Edits to an antibody Fv against a coral WSC domain

The target was the WSC domain of polycystin-1-related protein from Acropora millepora.

Target sequence: VPWLVGCYRYDFDSSIEVSYHLDHAEPFSCVRLCASNESFRYAAVKNGRSCLCLARVEEKNRLNSSFCDVSCSEEMVNFTCGGKNVASVYSTA

Starting Fv, numbered sequentially along each chain: VH: QITLKESGPTLVKPTQTLTLTCTVSGFSVTRYHVHWIRQPPGKALEWLGVITANGIAEYNAAFMSRLTITKDNSKNQVVLTMNNMDPVDTATYYCARLPTAIYSFSYWGQGTLVTVSS VL: DIQMTQSPSSLSASVGDRVTITCKASQDVEYYFAWYQQKPGKAPKLLIYDATNRATGVPDRFSGSGYGTDFTFTISSLQPEDIATYFCQQLFGDPFTFGQGTKLEIK

This is the structural model for those sequences.
């Protein structure tokens, strides 16, 4: 089960970041994709179906979890998939 | 239409536990986060905490030792529990919704006044 | 916690007057900032979000400006129905915090 770390506005150093487009808006696929490389400790889901793999998150970019208000796909009703200019960050561990 | 409504006791004795229920309609607590905010008489609003659509609660650190927020998805209800009430906790308690697209509290319940006294 | 300081704490103005209320945050909150109106016995009503944007249904006479730490709320031409308490809120830091309010009365 994906572990939500928090809601972060993204201002990333893109030199470490890897990006995927998901077939469905859900965090499980994003976590699996990012976990394939042990240096990516976080999986960020934004705009429903965008997946970013991150080595770290900056706590200065953390906002209240309520800013991540975009629902995932219908089968993932209890998870969030980002929000306006923010991503739902899950742990890959 | 979107509504939130707080219910529970209006009088609580010091040291007792307060339980308030927010019943929402027009949206699902599985898709939107619900916040608790209180206002002591004549004073500023205080944010207490939030329960997210995915069931994670976050709390104002000032209240975190005695505050629990839970939800019942099937009843579309959010429950605030606050232990060890004190007369300074006398306030109107609101549940509210904060959509990220607006960055502000657009929907509020009517509020319920809770008085803490012997 | 980020402290929100409003000025003035109360004011009295005539119908038609321009009214200005200020709010200062103790640290940079960027544009994560809102203004609310609250009438006695009622829940707050959102007027301004993202520091400058009017919420749906809010008359054009209400406006907000500012970024960072210094924010201003203006009623361009005061109306009788604007009697209320007005307060600011920051949504940048955790916890969210509110100003103590400005009570507005009509002369």
């Amino acid at each position: 089960v994906p572990w939500l770390v928090g809601c972060y506005r993204y201002d990333f150093d893109s030199s470490i970041e890897v990006s995927y487009h998901l077939d469905h808006a859900e965090p499980f696929s994003c976590v699996r994709l990012c976990a394939s490389n042990e240096s990516f400790r976080y999986a960020a889901v934004k705009n429903g179906r965008s997946c970013l793999c991150l080595a770290r998150v900056e706590e200065k970019n953390r906002l209240n979890s309520s800013f991540c208000d975009v629902s995932c796909s219908e089968e993932m009703v209890n998870f969030t998939c980002g929000g306006k200019n923010v991503a739902s960050v899950y742990s890959t561990a | 239409q979107i509504t939130l409504k707080e219910s529970g006791p209006t009088l609580v004795k010091p040291t007792q536990t307060l339980t308030l229920t927010c019943t929402v309609s027009g949206f699902s607590v599985t898709r939107y986060h619900v916040h608790w905010i209180r206002q002591p008489p004549g004073k500023a609003l205080e944010w207490l905490g939030v329960i997210t659509a995915n069931g994670i609660a976050e709390y104002n650190a000032a209240f975190m030792s005695r505050l629990t927020i839970t939800k019942d998805n099937s009843k579309n209800q959010v429950v605030l529990t606050m232990n060890n009430m004190d007369p300074v906790d006398t306030a109107t308690y609101y549940c509210a919704r904060l959509p990220t697209a607006i960055y502000s509290f657009s929907y509020w319940g009517q509020g319920t006044l809770v008085t803490v006294s012997s | 916690d980020i402290q929100m300081t409003q000025s003035p704490s109360s004011l009295s103005a005539s119908v038609g007057d321009r009214v200005t209320i200020t709010c200062k945050a103790s640290q940079d909150v960027e544009y994560y900032f809102a203004w609310y109106q609250q009438k006695p016995g009622k829940a707050p009503k959102l007027l301004i979000y993202d520091a400058t944007n009017r919420a749906t249904g809010v008359p054009d006479r209400f406006s907000g400006s500012g970024y960072g730490t210094d924010f201003t709320f203006t009623i361009s031409s005061l109306q009788p129905e604007d009697i209320a308490t007005y307060f600011c809120q920051q949504l940048f830091g955790d916890p969210f915090t509110f100003g103590q309010g400005t009570k507005l009365e009509i002369k």

All structures and binding effects described here were predicted by computation, and none was measured.

The first mutant carried heavy-chain H33N, in CDR-H1. The starting design, which served as the baseline, could not be placed reliably on the target, so the histidine's contacts were unknown. The mutant ranked worse. Its placement was also uncertain, leaving no structural explanation for the cost of trading the ring for a smaller amide.

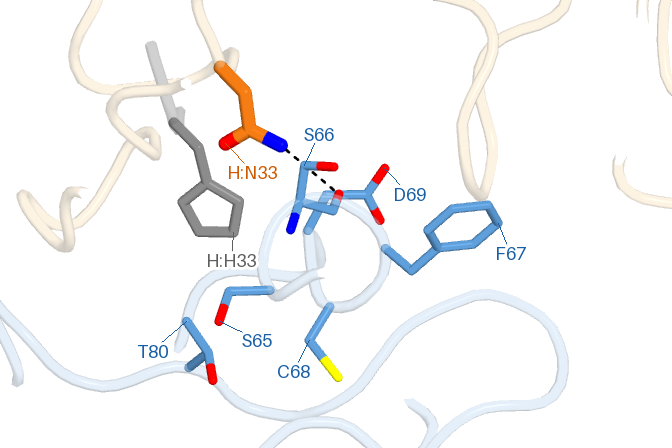
Heavy-chain H33N near target S66, C68 and D69, with the old side chain gray, the new one orange and target residues blue. Only one of the repeated predictions is pictured each time, with dashes for its possible hydrogen bonds; the description keeps to bonds found in a majority of the models.

Heavy-chain Y103H replaced a CDR-H3 tyrosine whose partners were likewise unknown. The edit was predicted to be deleterious. No dependable complex emerged, so it could only be guessed that the smaller, more polar histidine lacked something the phenol ring supplied.

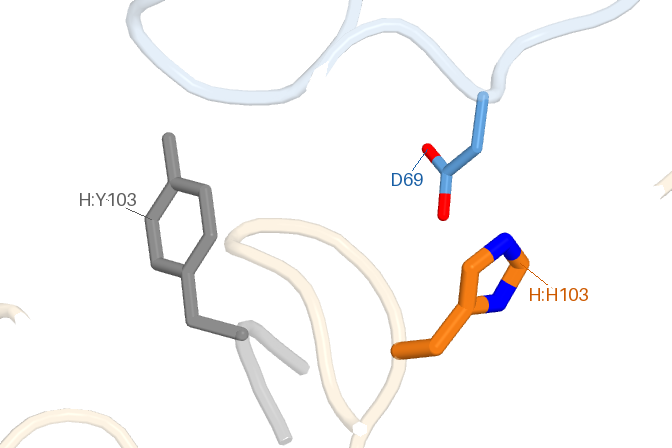
Heavy-chain Y103H near target D69, with the old binder laid onto the new pose.

Heavy-chain T100S removed a methyl group from a CDR-H3 threonine with no assignable contacts. The predicted effect was probably negative. The binding mode stayed unresolved; serine restrains a loop less than branched threonine does, but no contacts were available to support that explanation.

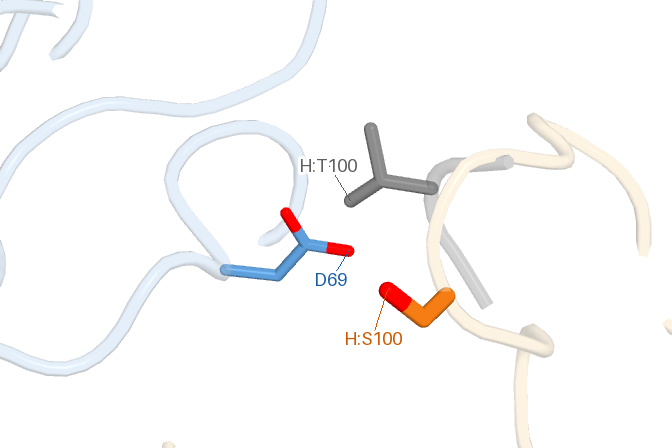
Heavy-chain T100S beside target D69, with the old binder superposed on the new pose.

Heavy-chain I56D put a carboxylate in place of a hydrophobic CDR-H2 side chain, again one without known partners. Predicted affinity was lower. Aspartate is costly to strip of water, although this complex was too uncertain to show whether that mattered. The starting design remained the baseline.

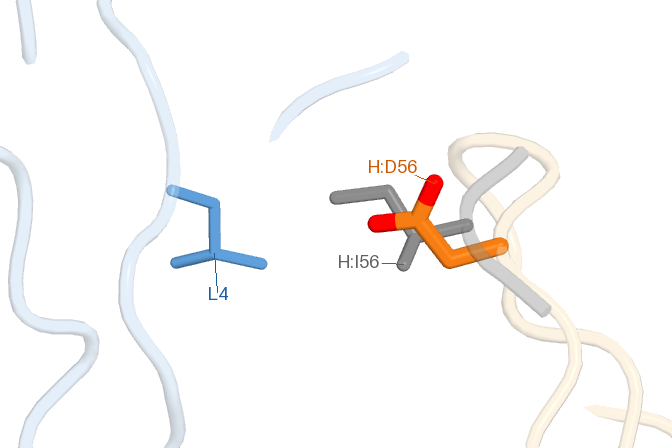
Heavy-chain I56D and target L4.

Heavy-chain A53M lengthened a CDR-H2 alanine whose position against the target was undefined. This mutant ranked far better. The Fv now had a well-defined placement, with the methionine lying against target D69, S71 and T80. A long, flexible, nonpolar side chain plausibly covered a surface that alanine could not reach. A53M was carried forward as the new baseline.

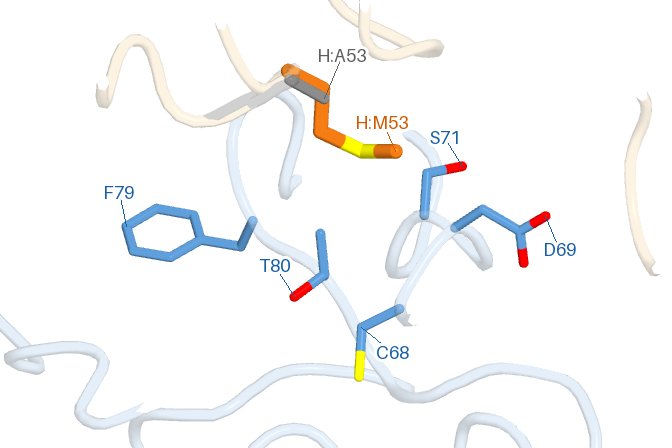
Heavy-chain A53M among target D69, S71 and T80.

Heavy-chain A101G removed the side chain of a CDR-H3 residue that hydrogen-bonded to target D69 through its backbone. The edit was predicted to be neutral. Glycine kept that bond, which suggested that the methyl group was dispensable. Heavy-chain R31 gained hydrogen bonds to the backbone of target S73 and E74 without evident net benefit, and the edit was not kept.

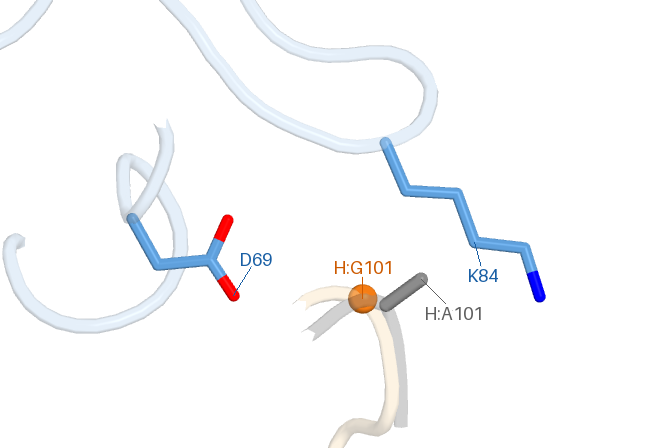
Heavy-chain A101G with target D69 and K84.

Heavy-chain T30A shortened a CDR-H1 threonine that only grazed target N78. Predicted affinity was essentially unchanged. Alanine made the same marginal contact, so the threonine had probably contributed little. Elsewhere the heavy chain gained some packing and the light chain lost some. The baseline stood.

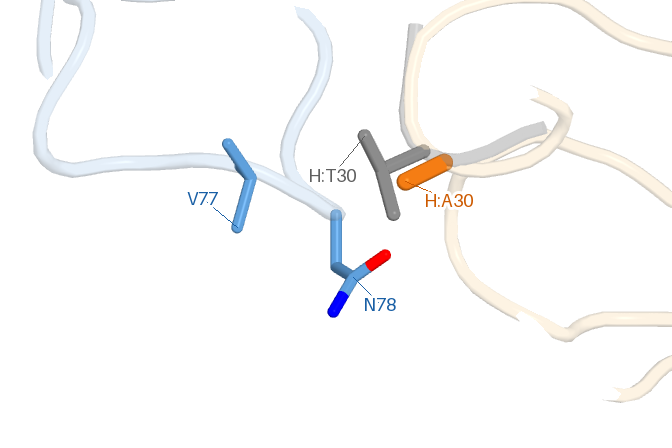
Heavy-chain T30A beside target V77 and N78.

Heavy-chain E58Q converted a CDR-H2 glutamate, hydrogen-bonded to target S65, into its amide. The predicted effect was strongly negative, and the Fv could no longer be placed with confidence. Glutamine has nearly the same shape and can still form hydrogen bonds, so the charge probably mattered, perhaps because a carboxylate is the stronger acceptor.

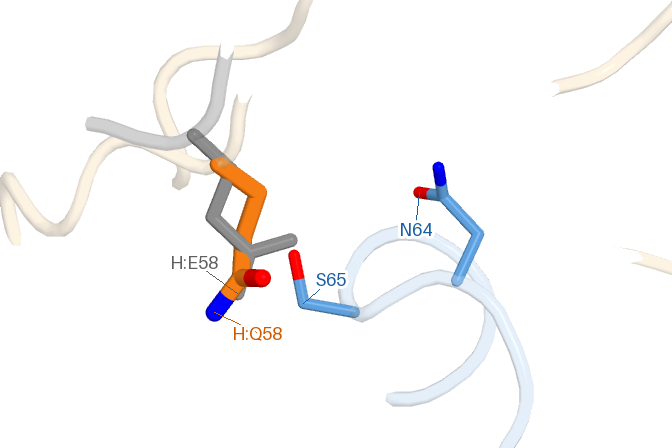
Heavy-chain E58Q near target N64 and S65.

Heavy-chain Y103L returned to the CDR-H3 tyrosine, which in this baseline rested against target F67 and K84 and hydrogen-bonded to their backbone. The mutant ranked worse. Leucine kept only the packing with target F67, while heavy-chain N54 lost its bond to the backbone of target N78 and light-chain Y32 gained contact with target R9. Together with the histidine result, this suggested that the site favored tyrosine's combination of a large ring and a far-reaching hydroxyl.

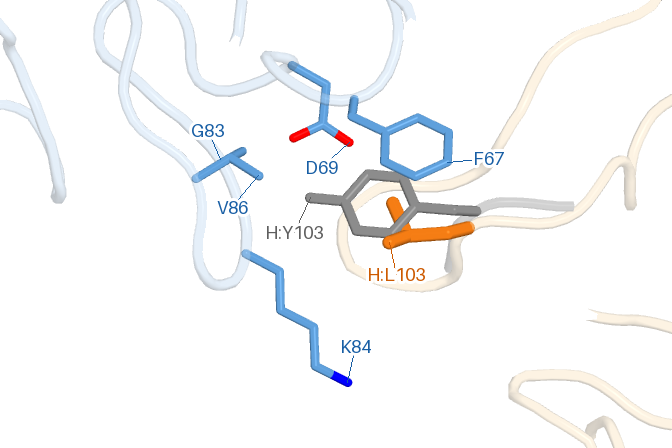
Heavy-chain Y103L with target F67, D69 and K84.

Light-chain D94S removed a charge from CDR-L3, where the aspartate made only glancing contact with target N64. Predicted affinity was much lower, and the complex lost its defined arrangement. So faint a contact did not explain so large an effect. The aspartate may have supported the loop's shape or contributed longer-range electrostatics.

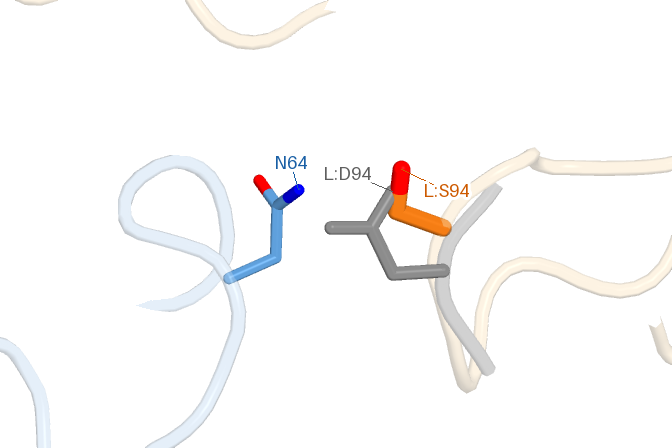
Light-chain D94S near target N64, with the old binder overlaid on the new pose.

Heavy-chain M53F put an aromatic ring where methionine lay against target D69, S71 and T80. It ranked about level with the baseline. Phenylalanine covered the same residues, consistent with a site that accepted nonpolar bulk of either shape. Heavy-chain T100 gained hydrogen bonds to target S66, while heavy-chain Y103 lost its packing with target F67 and its bond to target K84. Methionine was retained.

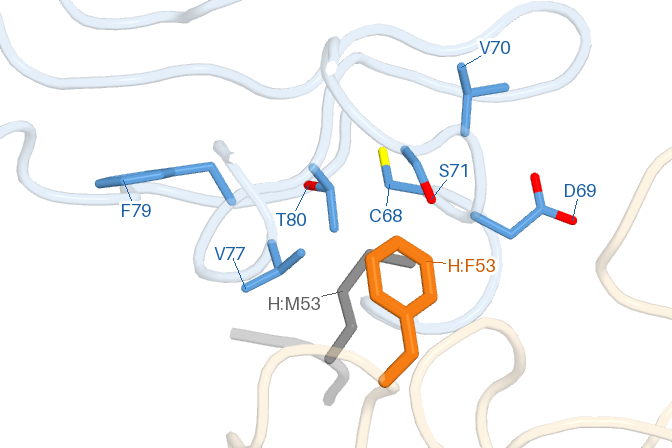
Heavy-chain M53F among target D69, S71, F79 and T80.

Light-chain F92L replaced a CDR-L3 ring that packed against target R9 and L63. The edit was expected neither to help nor to hurt. Leucine only brushed those residues, and several heavy-chain contacts shifted. Either the ring's packing was worth little or gains elsewhere, such as heavy-chain T30 meeting target V77, offset its loss. The baseline did not change.

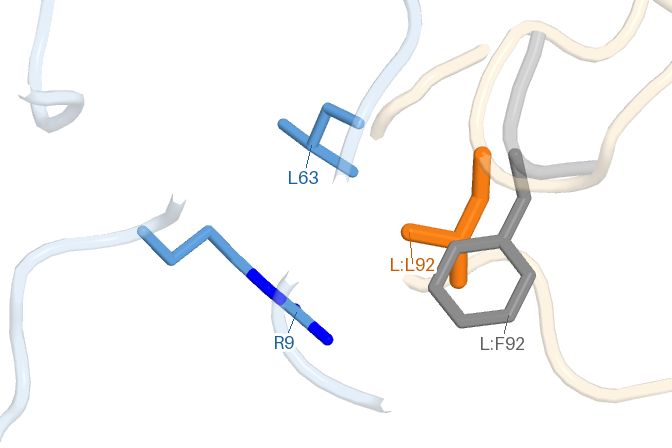
Light-chain F92L beside target R9 and L63.

Heavy-chain M53Y placed a phenol at the methionine's site against target D69, S71 and T80. This edit was predicted to be deleterious. Tyrosine still met target D69 and T80 and added hydrogen bonds to the backbone of target V70 and F79, but no longer packed against target S71. Since phenylalanine had been tolerated, the hydroxyl was the likely cause: its bonds may not have repaid the cost of shedding water and repositioning the ring.

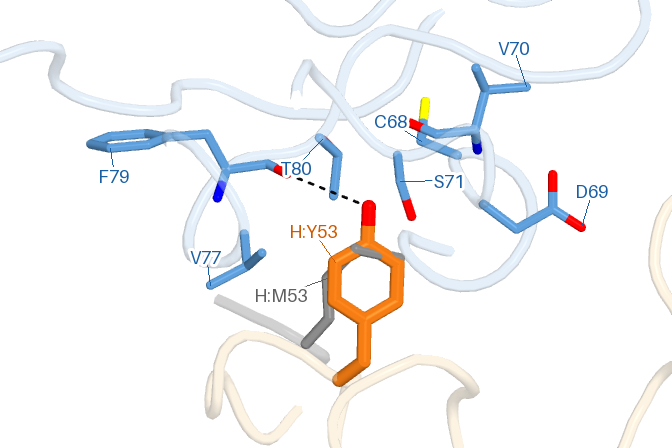
Heavy-chain M53Y among target D69, V70, S71, F79 and T80.

Light-chain E30D shortened a CDR-L1 glutamate that formed a salt bridge with target R9. The mutant ranked worse. Aspartate kept the bridge, so the local contacts did not account for the result. Its shorter reach may have strained the pairing or shifted the Fv, as changes in heavy-chain contacts hinted.

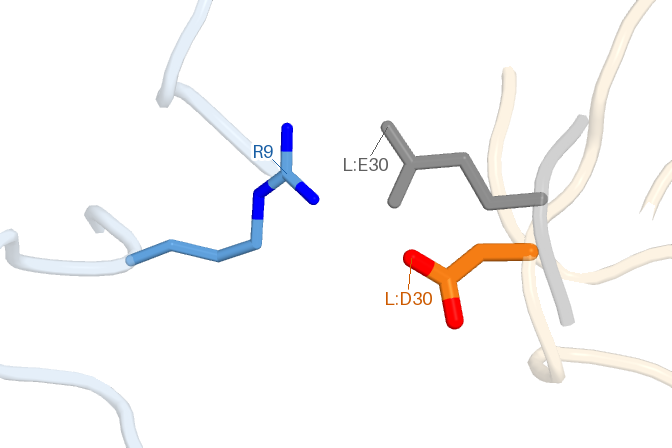
Light-chain E30D and target R9.

Heavy-chain T52L enlarged a CDR-H2 threonine that scarcely reached target S65. Predicted affinity was higher. Leucine packed against target S65 and S66, and heavy-chain H33 gained contact with target D69. Filling this gap with a nonpolar side chain apparently outweighed losing the heavy-chain N54 bond to target N78 and the heavy-chain I56 contact with target L4. The baseline became heavy-chain A53M+T52L.

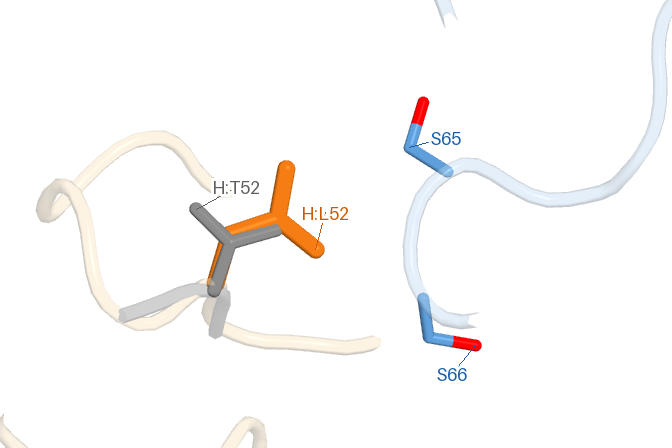
Heavy-chain T52L beside target S65 and S66.

Heavy-chain T30Y put a large aromatic residue where the CDR-H1 threonine had only skimmed target N78. The edit was predicted to be beneficial and was kept. Tyrosine lay against target V77 and N78. As alanine had been neutral here, the gain probably came from reaching a surface that both small residues left mostly uncovered.

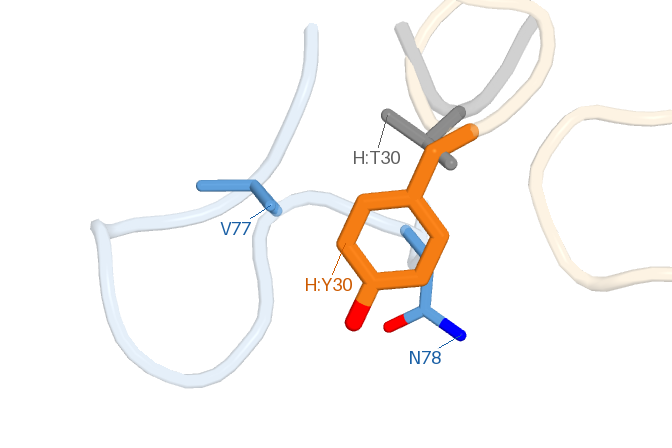
Heavy-chain T30Y beside target V77 and N78.

The best design overall was heavy-chain T30Y+T52L+A53M, which ranked far better than the start and had a confidently predicted interface.

Final sequence: VH: QITLKESGPTLVKPTQTLTLTCTVSGFSVYRYHVHWIRQPPGKALEWLGVILMNGIAEYNAAFMSRLTITKDNSKNQVVLTMNNMDPVDTATYYCARLPTAIYSFSYWGQGTLVTVSS VL: DIQMTQSPSSLSASVGDRVTITCKASQDVEYYFAWYQQKPGKAPKLLIYDATNRATGVPDRFSGSGYGTDFTFTISSLQPEDIATYFCQQLFGDPFTFGQGTKLEIK

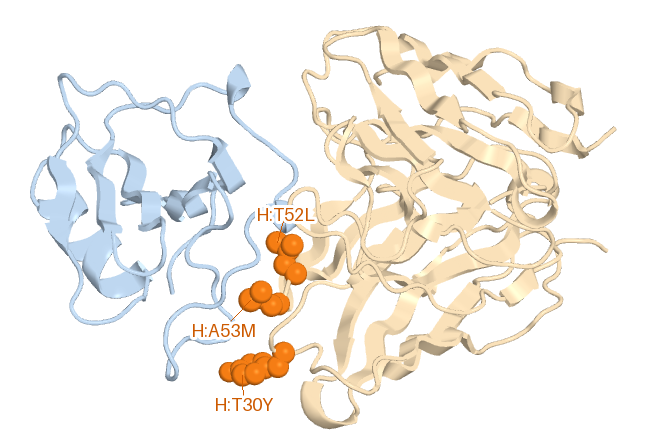
The whole final complex, with the target pale blue, the binder pale orange and the side chains of heavy-chain T30Y+T52L+A53M as orange spheres.

The predictions favored larger, mostly nonpolar side chains where small heavy-chain residues seemed to fall short of the target. That meant methionine or phenylalanine at heavy-chain 53 against target D69, S71 and T80, leucine at heavy-chain 52 against the helical target residues S65 and S66, and tyrosine at heavy-chain 30 against target V77 and N78. In the final model, heavy-chain H33 and H35 hydrogen-bonded to the target C68 backbone and S66, respectively, and light-chain Y32, L91 and F96 gathered around target F67. Of these supporting residues only heavy-chain H33 was varied, and histidine was preferred to asparagine.

The predictions also favored keeping glutamate at heavy-chain 58 for target S65, glutamate at light-chain 30 for target R9, aspartate at light-chain 94 and tyrosine at heavy-chain 103. They weighed most heavily against removing the charge at heavy-chain 58 or light-chain 94. They also disfavored a shorter acid at light-chain 30, tyrosine at heavy-chain 53 and, in the starting design, aspartate at heavy-chain 56 and probably serine at heavy-chain 100. Extra hydrogen bonds alone were a poor guide, whereas each rise in predicted affinity came with new side-chain packing.